# Fitting two helices to a greasy patch on an ArsR family regulator

How does a small, soluble protein hold on to a surface made largely of alanines, leucines and aromatic rings? Such side chains offer few hydrogen bonds, so a binder must match their shape while accommodating the charged residues nearby. That is the problem posed by this helical site on a DNA-binding transcriptional ArsR family regulator from Pseudaminobacter salicylatoxidans.

The target sequence, which may be one domain of the protein: MLTNFLDMGERPFGEPRPRRHSAQAPNADLTSAAAGFDSLAAWAAKVSDVLKAAAHEGRFLVLRLLADGEKSVSELEEIMTLPQSVVSQHLARLRHDGLVKARREGRIVYYSLANAESAAMISVFCRYGGLQGPTP

The starting design, a minibinder of 77 residues: SMSEEARALERRIEEQMEELERAYEAYMRALRRAERRDAEEDPEAVREYRRRRRSARRTYSKVMKSLEEILDILRRQ

Predicted structure:
Amino acid sequence: MLTNFLDMGERPFGEPRPRRHSAQAPNADLTSAAAGFDSLAAWAAKVSDVLKAAAHEGRFLVLRLLADGEKSVSELEEIMTLPQSVVSQHLARLRHDGLVKARREGRIVYYSLANAESAAMISVFCRYGGLQGPTP
Amino acid sequence: SMSEEARALERRIEEQMEELERAYEAYMRALRRAERRDAEEDPEAVREYRRRRRSARRTYSKVMKSLEEILDILRRQ
Repeated sequence: MLTNFLDMGERPFGEPRPRRHSAQAPNADLTSAAAGFDSLAAWAAKVSDVLKAAAHEGRFLVLRLLADGEKSVSELEEIMTLPQSVVSQHLARLRHDGLVKARREGRIVYYSLANAESAAMISVFCRYGGLQGPTP
Repeated sequence: SMSEEARALERRIEEQMEELERAYEAYMRALRRAERRDAEEDPEAVREYRRRRRSARRTYSKVMKSLEEILDILRRQ
């Protein structure tokens, strides 16, 4: 069960590092503090990007449908009752954001969630974030 | 039940924002300490510390703004 959707990995950021006995405390403190900030900021930016992508109405529905398995553009058009151009636009944005990937089989392109970690996080967000996304 | 789930998610995001704020402040304090210690003996290092403070401030502001927008979405539920 993905009860901690903000926990994208084995452990949260911010684990304390062992203290060093270094004589130059400013450099040791600075290196440790920089690493702590950089790690949390990067993680928060990643979480924010994923949540914003999933909060958009059309992109949310695409992600929810792909959680059930890969689908072609035609299948998505049929299920969503939307023009190909609109579905393709959603897929292009999701692919750019790293949330979906494409696999070609003959003349047909199939889309799926990019990896297991993203799929798990999106499933949790779809459970909570299915309320509404921002209009823009 | 959706309201409860939205509130739980909101709380988790707020906790992350608090941790990020603490990490930001610790980094800024470490940079200020390094600047004071090198003020007269290493002007190039002082310029680097100031650059790092500006960069960290920009990053922190950007990320916090993004997380606040997500909170606004959740709170409208």

All the structures and binding effects here come from computation, and none from measurement. The binder begins with its first helix running past target L30, F37, L40 and W43, and its second meeting target F37, A44, S48 and L51. Each mutant is built on, and compared with, the best design so far, called the reference. Mutations always name binder residues.

## R12E

In terms of predicted binding, R12E is neither a gain nor a loss. The arginine, in the first helix, only grazes target L6, and glutamate finds no lasting partner. Binder Q77 also loses contact with target L131. In this pose, position 12 seems too loosely involved for its charge to matter, and the starting design remains the reference.

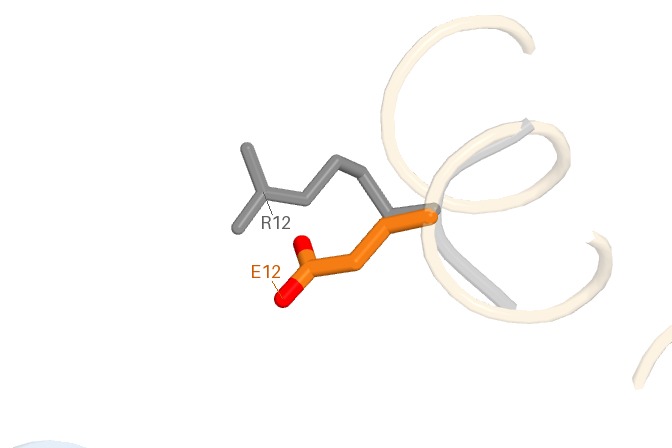
R12E, with the old side chain in gray and the new in orange; target residues, blue in these close-ups, are too distant to appear. Throughout, dashed lines are the polar contacts of just the one model drawn; the discussion ignores those that don't recur across predictions.

## S66A

With S66A, predicted binding is essentially unaffected. This second-helix serine hydrogen-bonds to target K52, whereas alanine rests against target S48. The pose shifts, and binder L9 trades target F125 and Y128 for M121. The hydrogen bond looks dispensable, but the mutation is not kept.

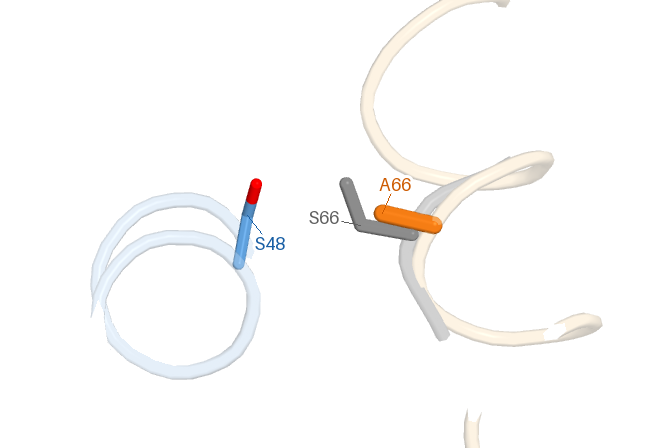
S66A beside target S48, with the old binder overlaid on the new pose.

## R52E

With R52E in place, the target is predicted to be engaged far worse. The arginine, in the second helix, only brushes target L30, yet the mutant has no reliable pose at all. So slight a contact does not explain the loss, and the arginine stays.

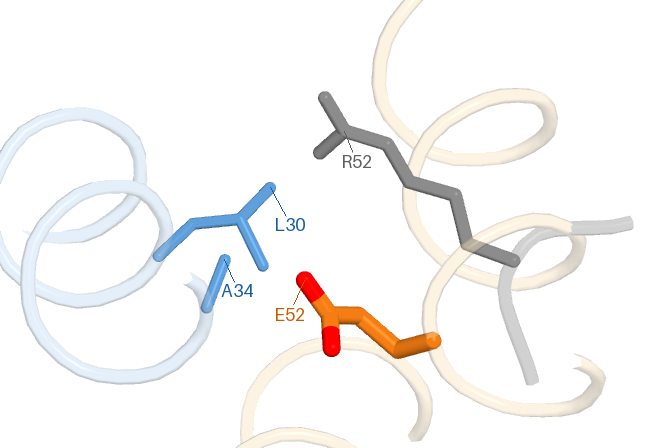
R52E near target L30 and A34, with the mutant overlaid on the earlier design's pose.

## I70A

If I70A is made, the binder is expected to bind better. Isoleucine in the second helix touches target S48 and L51, while alanine touches L51 and F125. Binder L67 gains target V47, though binder L9 loses Y128. Removing a branched side chain may let the helix settle more comfortably against these hydrophobic residues. I70A becomes the reference.

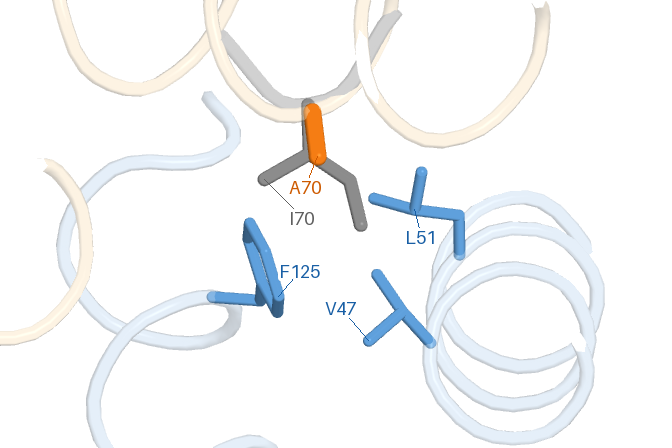
I70A among target V47, L51 and F125, with the old binder overlaid on the new pose.

## S66D

With S66D, the modelled binder grips the target better. In the current reference, the serine lies against target S48 and hydrogen-bonds to it, and aspartate does the same. A carboxylate is a good partner for a hydroxyl, but the unchanged contacts leave the gain unexplained. The reference is now S66D/I70A.

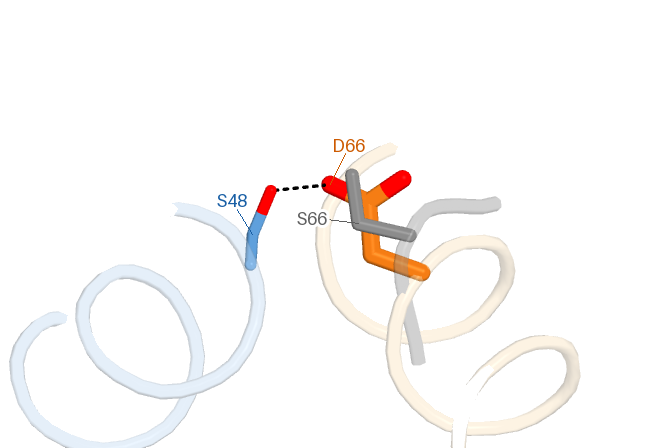
S66D next to target S48.

## R12E again

This time R12E is a step backward in predicted binding. The arginine now lies against target W43 and forms a salt bridge with target E117, and glutamate keeps neither contact. Arginine suits this pair because its long side chain can rest on a ring while its positive tip reaches an acid. The same mutation probably costs more now because there is something to lose, and it is dropped.

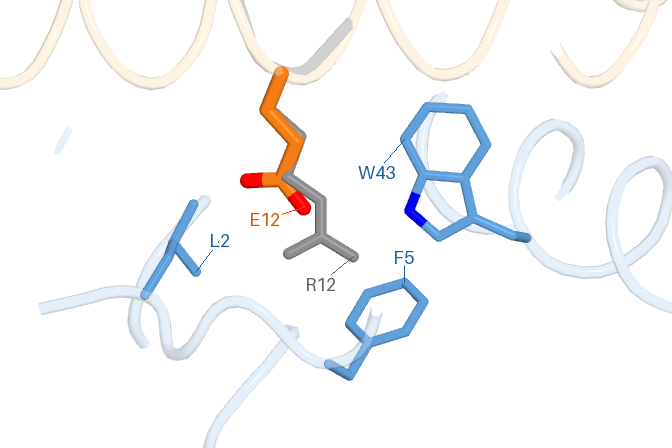
R12E with target L2, F5 and W43, the old binder overlaid on the new pose.

## R52E again

Predicted binding suffers heavily with R52E on this reference too. In place of arginine's glancing contact with target L30, glutamate touches target F60 and C126 and forms a salt bridge with target R64. These contacts belong to a different pose, so they do not add to the existing interface. Why the charge reversal is so disruptive remains unclear, and R52 is retained.

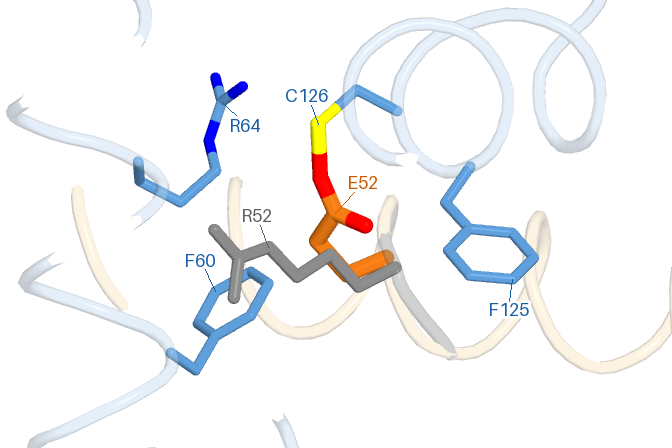
R52E with target F60, R64, F125 and C126, the old binder overlaid on the new pose.

## E69I

With E69I in place, the target is engaged about as well as before in the prediction. The second-helix glutamate has no persistent partner in the reference, and isoleucine only skims target L51. Meanwhile binder R37 loses target P26, and binder L67 loses W43. A greasy side chain apparently earns little at this distance, so the reference stands.

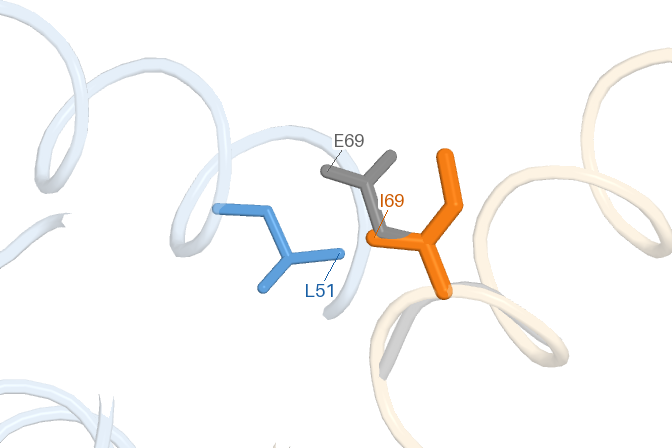
E69I near target L51.

## R12A

If R12A is made, the binder is expected to bind far worse. Alanine gives up both target W43 and the E117 salt bridge, and only grazes target L6. The pose shifts, separating binder L9 from target M121, binder E19 from L40 and binder A70 from F125. A new salt bridge between binder D66 and target K52 does not compensate. The arginine, which stays, may help hold the whole binder in register.

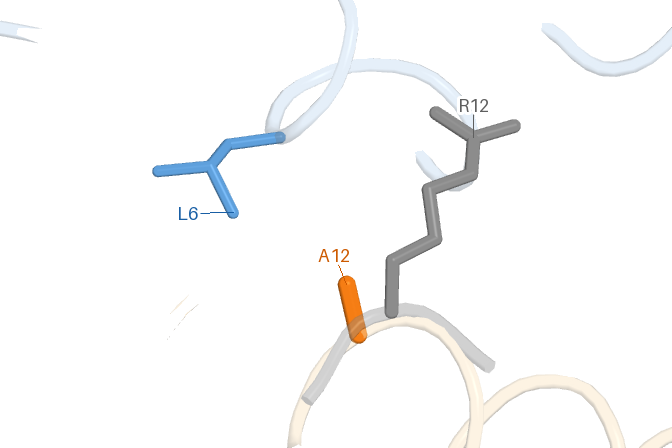
R12A near target L6, with the old binder overlaid on the new pose.

## R12I

With R12I, the modelled grip is weaker. Isoleucine is hydrophobic, but it makes no lasting contact with target W43 and cannot pair with target E117. Binder E19 again loses target L40. Hydrophobic bulk seems a poor substitute for arginine's reach and charge, and the mutation is discarded.

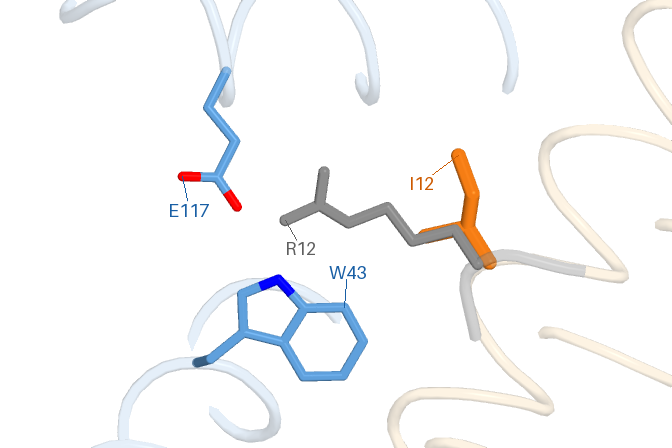
R12I with target W43 and E117.

## V63S

For predicted binding, V63S is an improvement on the reference. Valine in the second helix sits against target A44, whereas serine only lightly meets target A41 and A44. Binder I13 gains target W43 and binder I73 gains L51, while binder L20 loses A41 and binder D66 loses its hydrogen bond to S48. As at position 70, a smaller side chain may allow better packing elsewhere. The reference becomes V63S/S66D/I70A.

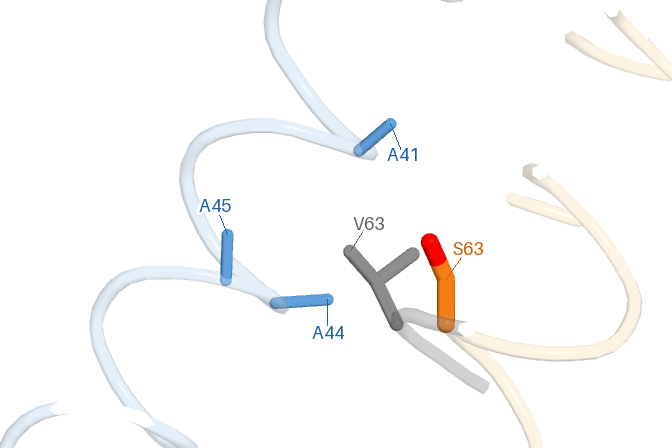
V63S facing target A41, A44 and A45.

## R12E with serine at 63

Predicted binding suffers when R12E is made here. Glutamate keeps arginine's contact with target W43, but puts a negative charge beside target E117 where there was a salt bridge. Binder D66 regains its hydrogen bond to target S48, and binder I73 loses L51. Touching the tryptophan appears insufficient without the complementary charge, so R12 remains.

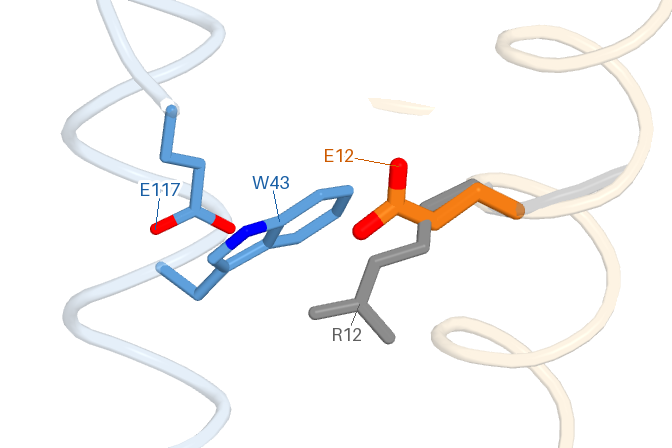
R12E beside target W43 and E117.

## A56Y

With A56Y in place, the target is predicted to be engaged about equally well. The second-helix alanine touches only target F37, while tyrosine also reaches target A34 and D38, hydrogen-bonding to the latter. However, binder Y27 loses target F37 and binder R52 loses L30. The gains and losses may simply cancel, and alanine is kept.

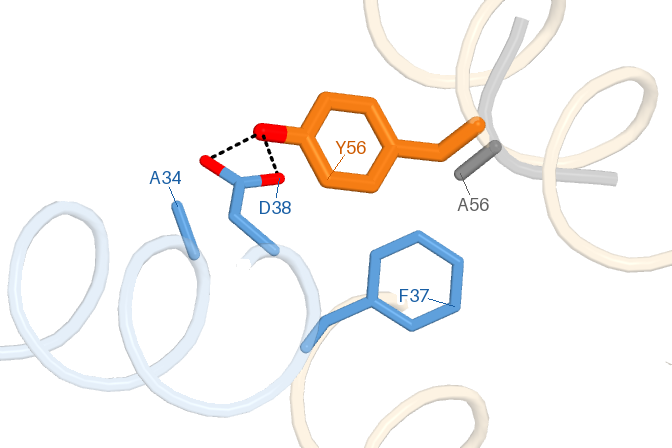
A56Y against target A34, F37 and D38.

## R37K

If R37K is made, the binder should bind about as well, by prediction. The arginine, late in the first helix, touches target P26 at the edge of the site. Lysine preserves the charge but loses that contact, which suggests that it contributes little. The reference is unchanged.

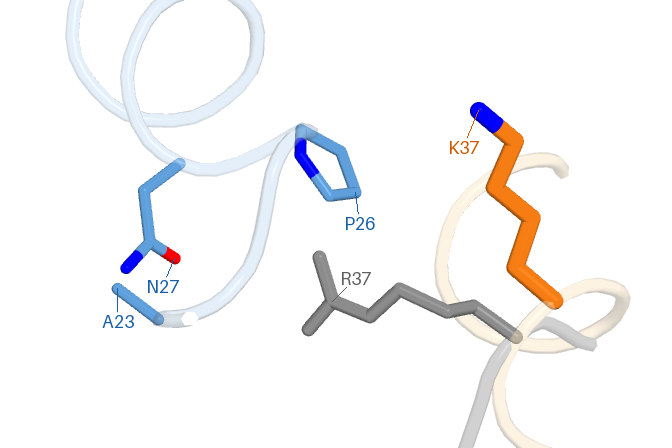
R37K near target A23, P26 and N27.

## Y27M

With Y27M, the computed grip is about the same. The first-helix tyrosine spans target L30, A33, A34 and F37. Methionine retains all but L30, and binder A30 gains target D29. A flexible hydrophobic chain seems to cover this patch adequately without a ring or hydroxyl, but tyrosine stays.

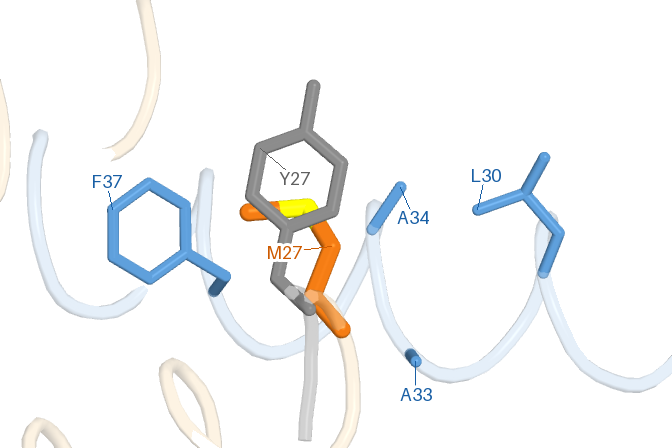
Y27M over target L30, A33, A34 and F37.

## E5Q

In predicted binding, E5Q brings neither gain nor loss. Near the start of the first helix, glutamate and glutamine both just brush target S123 and V124. The negative charge appears unimportant here, and the mutation is not adopted.

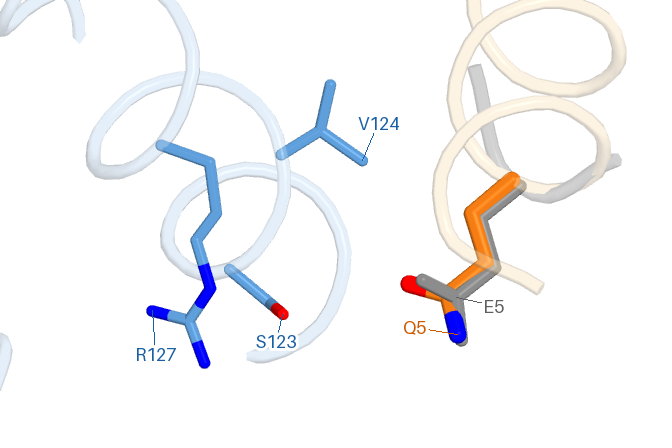
E5Q near target S123, V124 and R127.

## D66M

D66M leaves predicted binding essentially unaffected. Aspartate and methionine both rest against target S48. Binder R52 loses target L30, and binder K62 no longer sits close to the like charge of target K52. Since an uncharged side chain does as well, the earlier gain from aspartate is hard to attribute to charge alone. D66 stays.

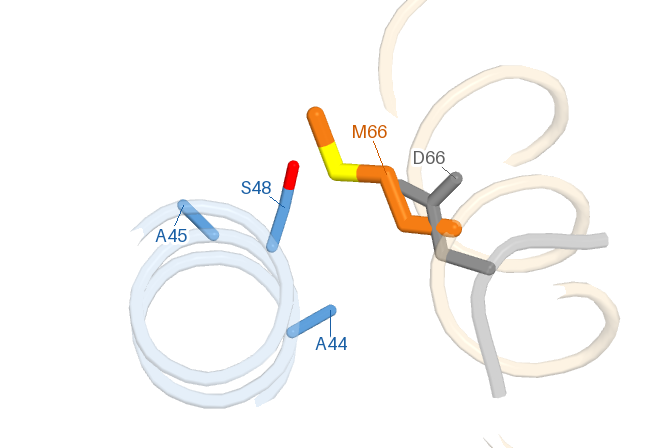
D66M with target A44, A45 and S48.

## V63S/S66D/I70A and what the target wants

The best design overall carries V63S/S66D/I70A, all in the second helix. It is predicted to bind far better than the starting design, with a confidently modelled interface.

Its sequence: SMSEEARALERRIEEQMEELERAYEAYMRALRRAERRDAEEDPEAVREYRRRRRSARRTYSKSMKDLEEALDILRRQ

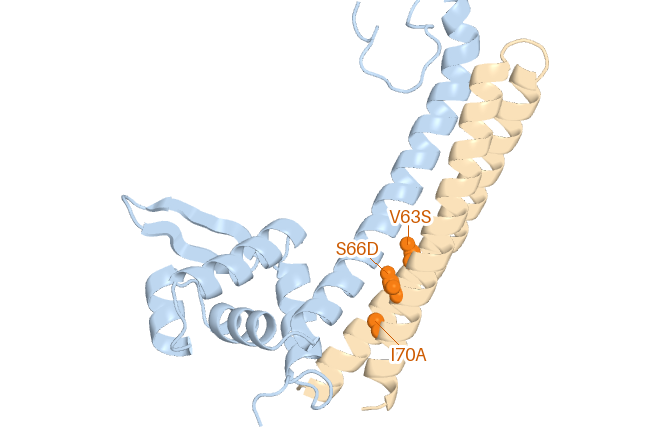
The final complex, with the target pale blue, the binder pale orange and the side chains that differ from the start as orange spheres.

The predictions favor a long, mostly hydrophobic contact surface. Binder L20, A23, Y24, Y27, A56, T59 and Y60 surround target F37. Binder I13, Q16 and L67 meet target W43, while binder M2, L9, I73 and L74 cover the target patch formed by L51, M121, V124, F125 and Y128. Most of these positions were never mutated, so their importance is inferred from the structure.

Among the tested positions, the predictions favor small side chains at binder 63 and 70, facing the target helix that carries A44 and L51. Position 66 does equally well with aspartate or methionine against target S48, and position 27 with tyrosine or methionine. Position 12 favors arginine once it can reach target W43 and E117, and position 52 favors arginine over glutamate despite its modest contact.

The changes to avoid, on these predictions, are glutamate, alanine or isoleucine at binder 12 in this pose, and glutamate at binder 52. The mutations tried at binder 5, 37, 56 and 69 make little difference, even when they add contacts. At this site, making room appears more useful than adding bulk.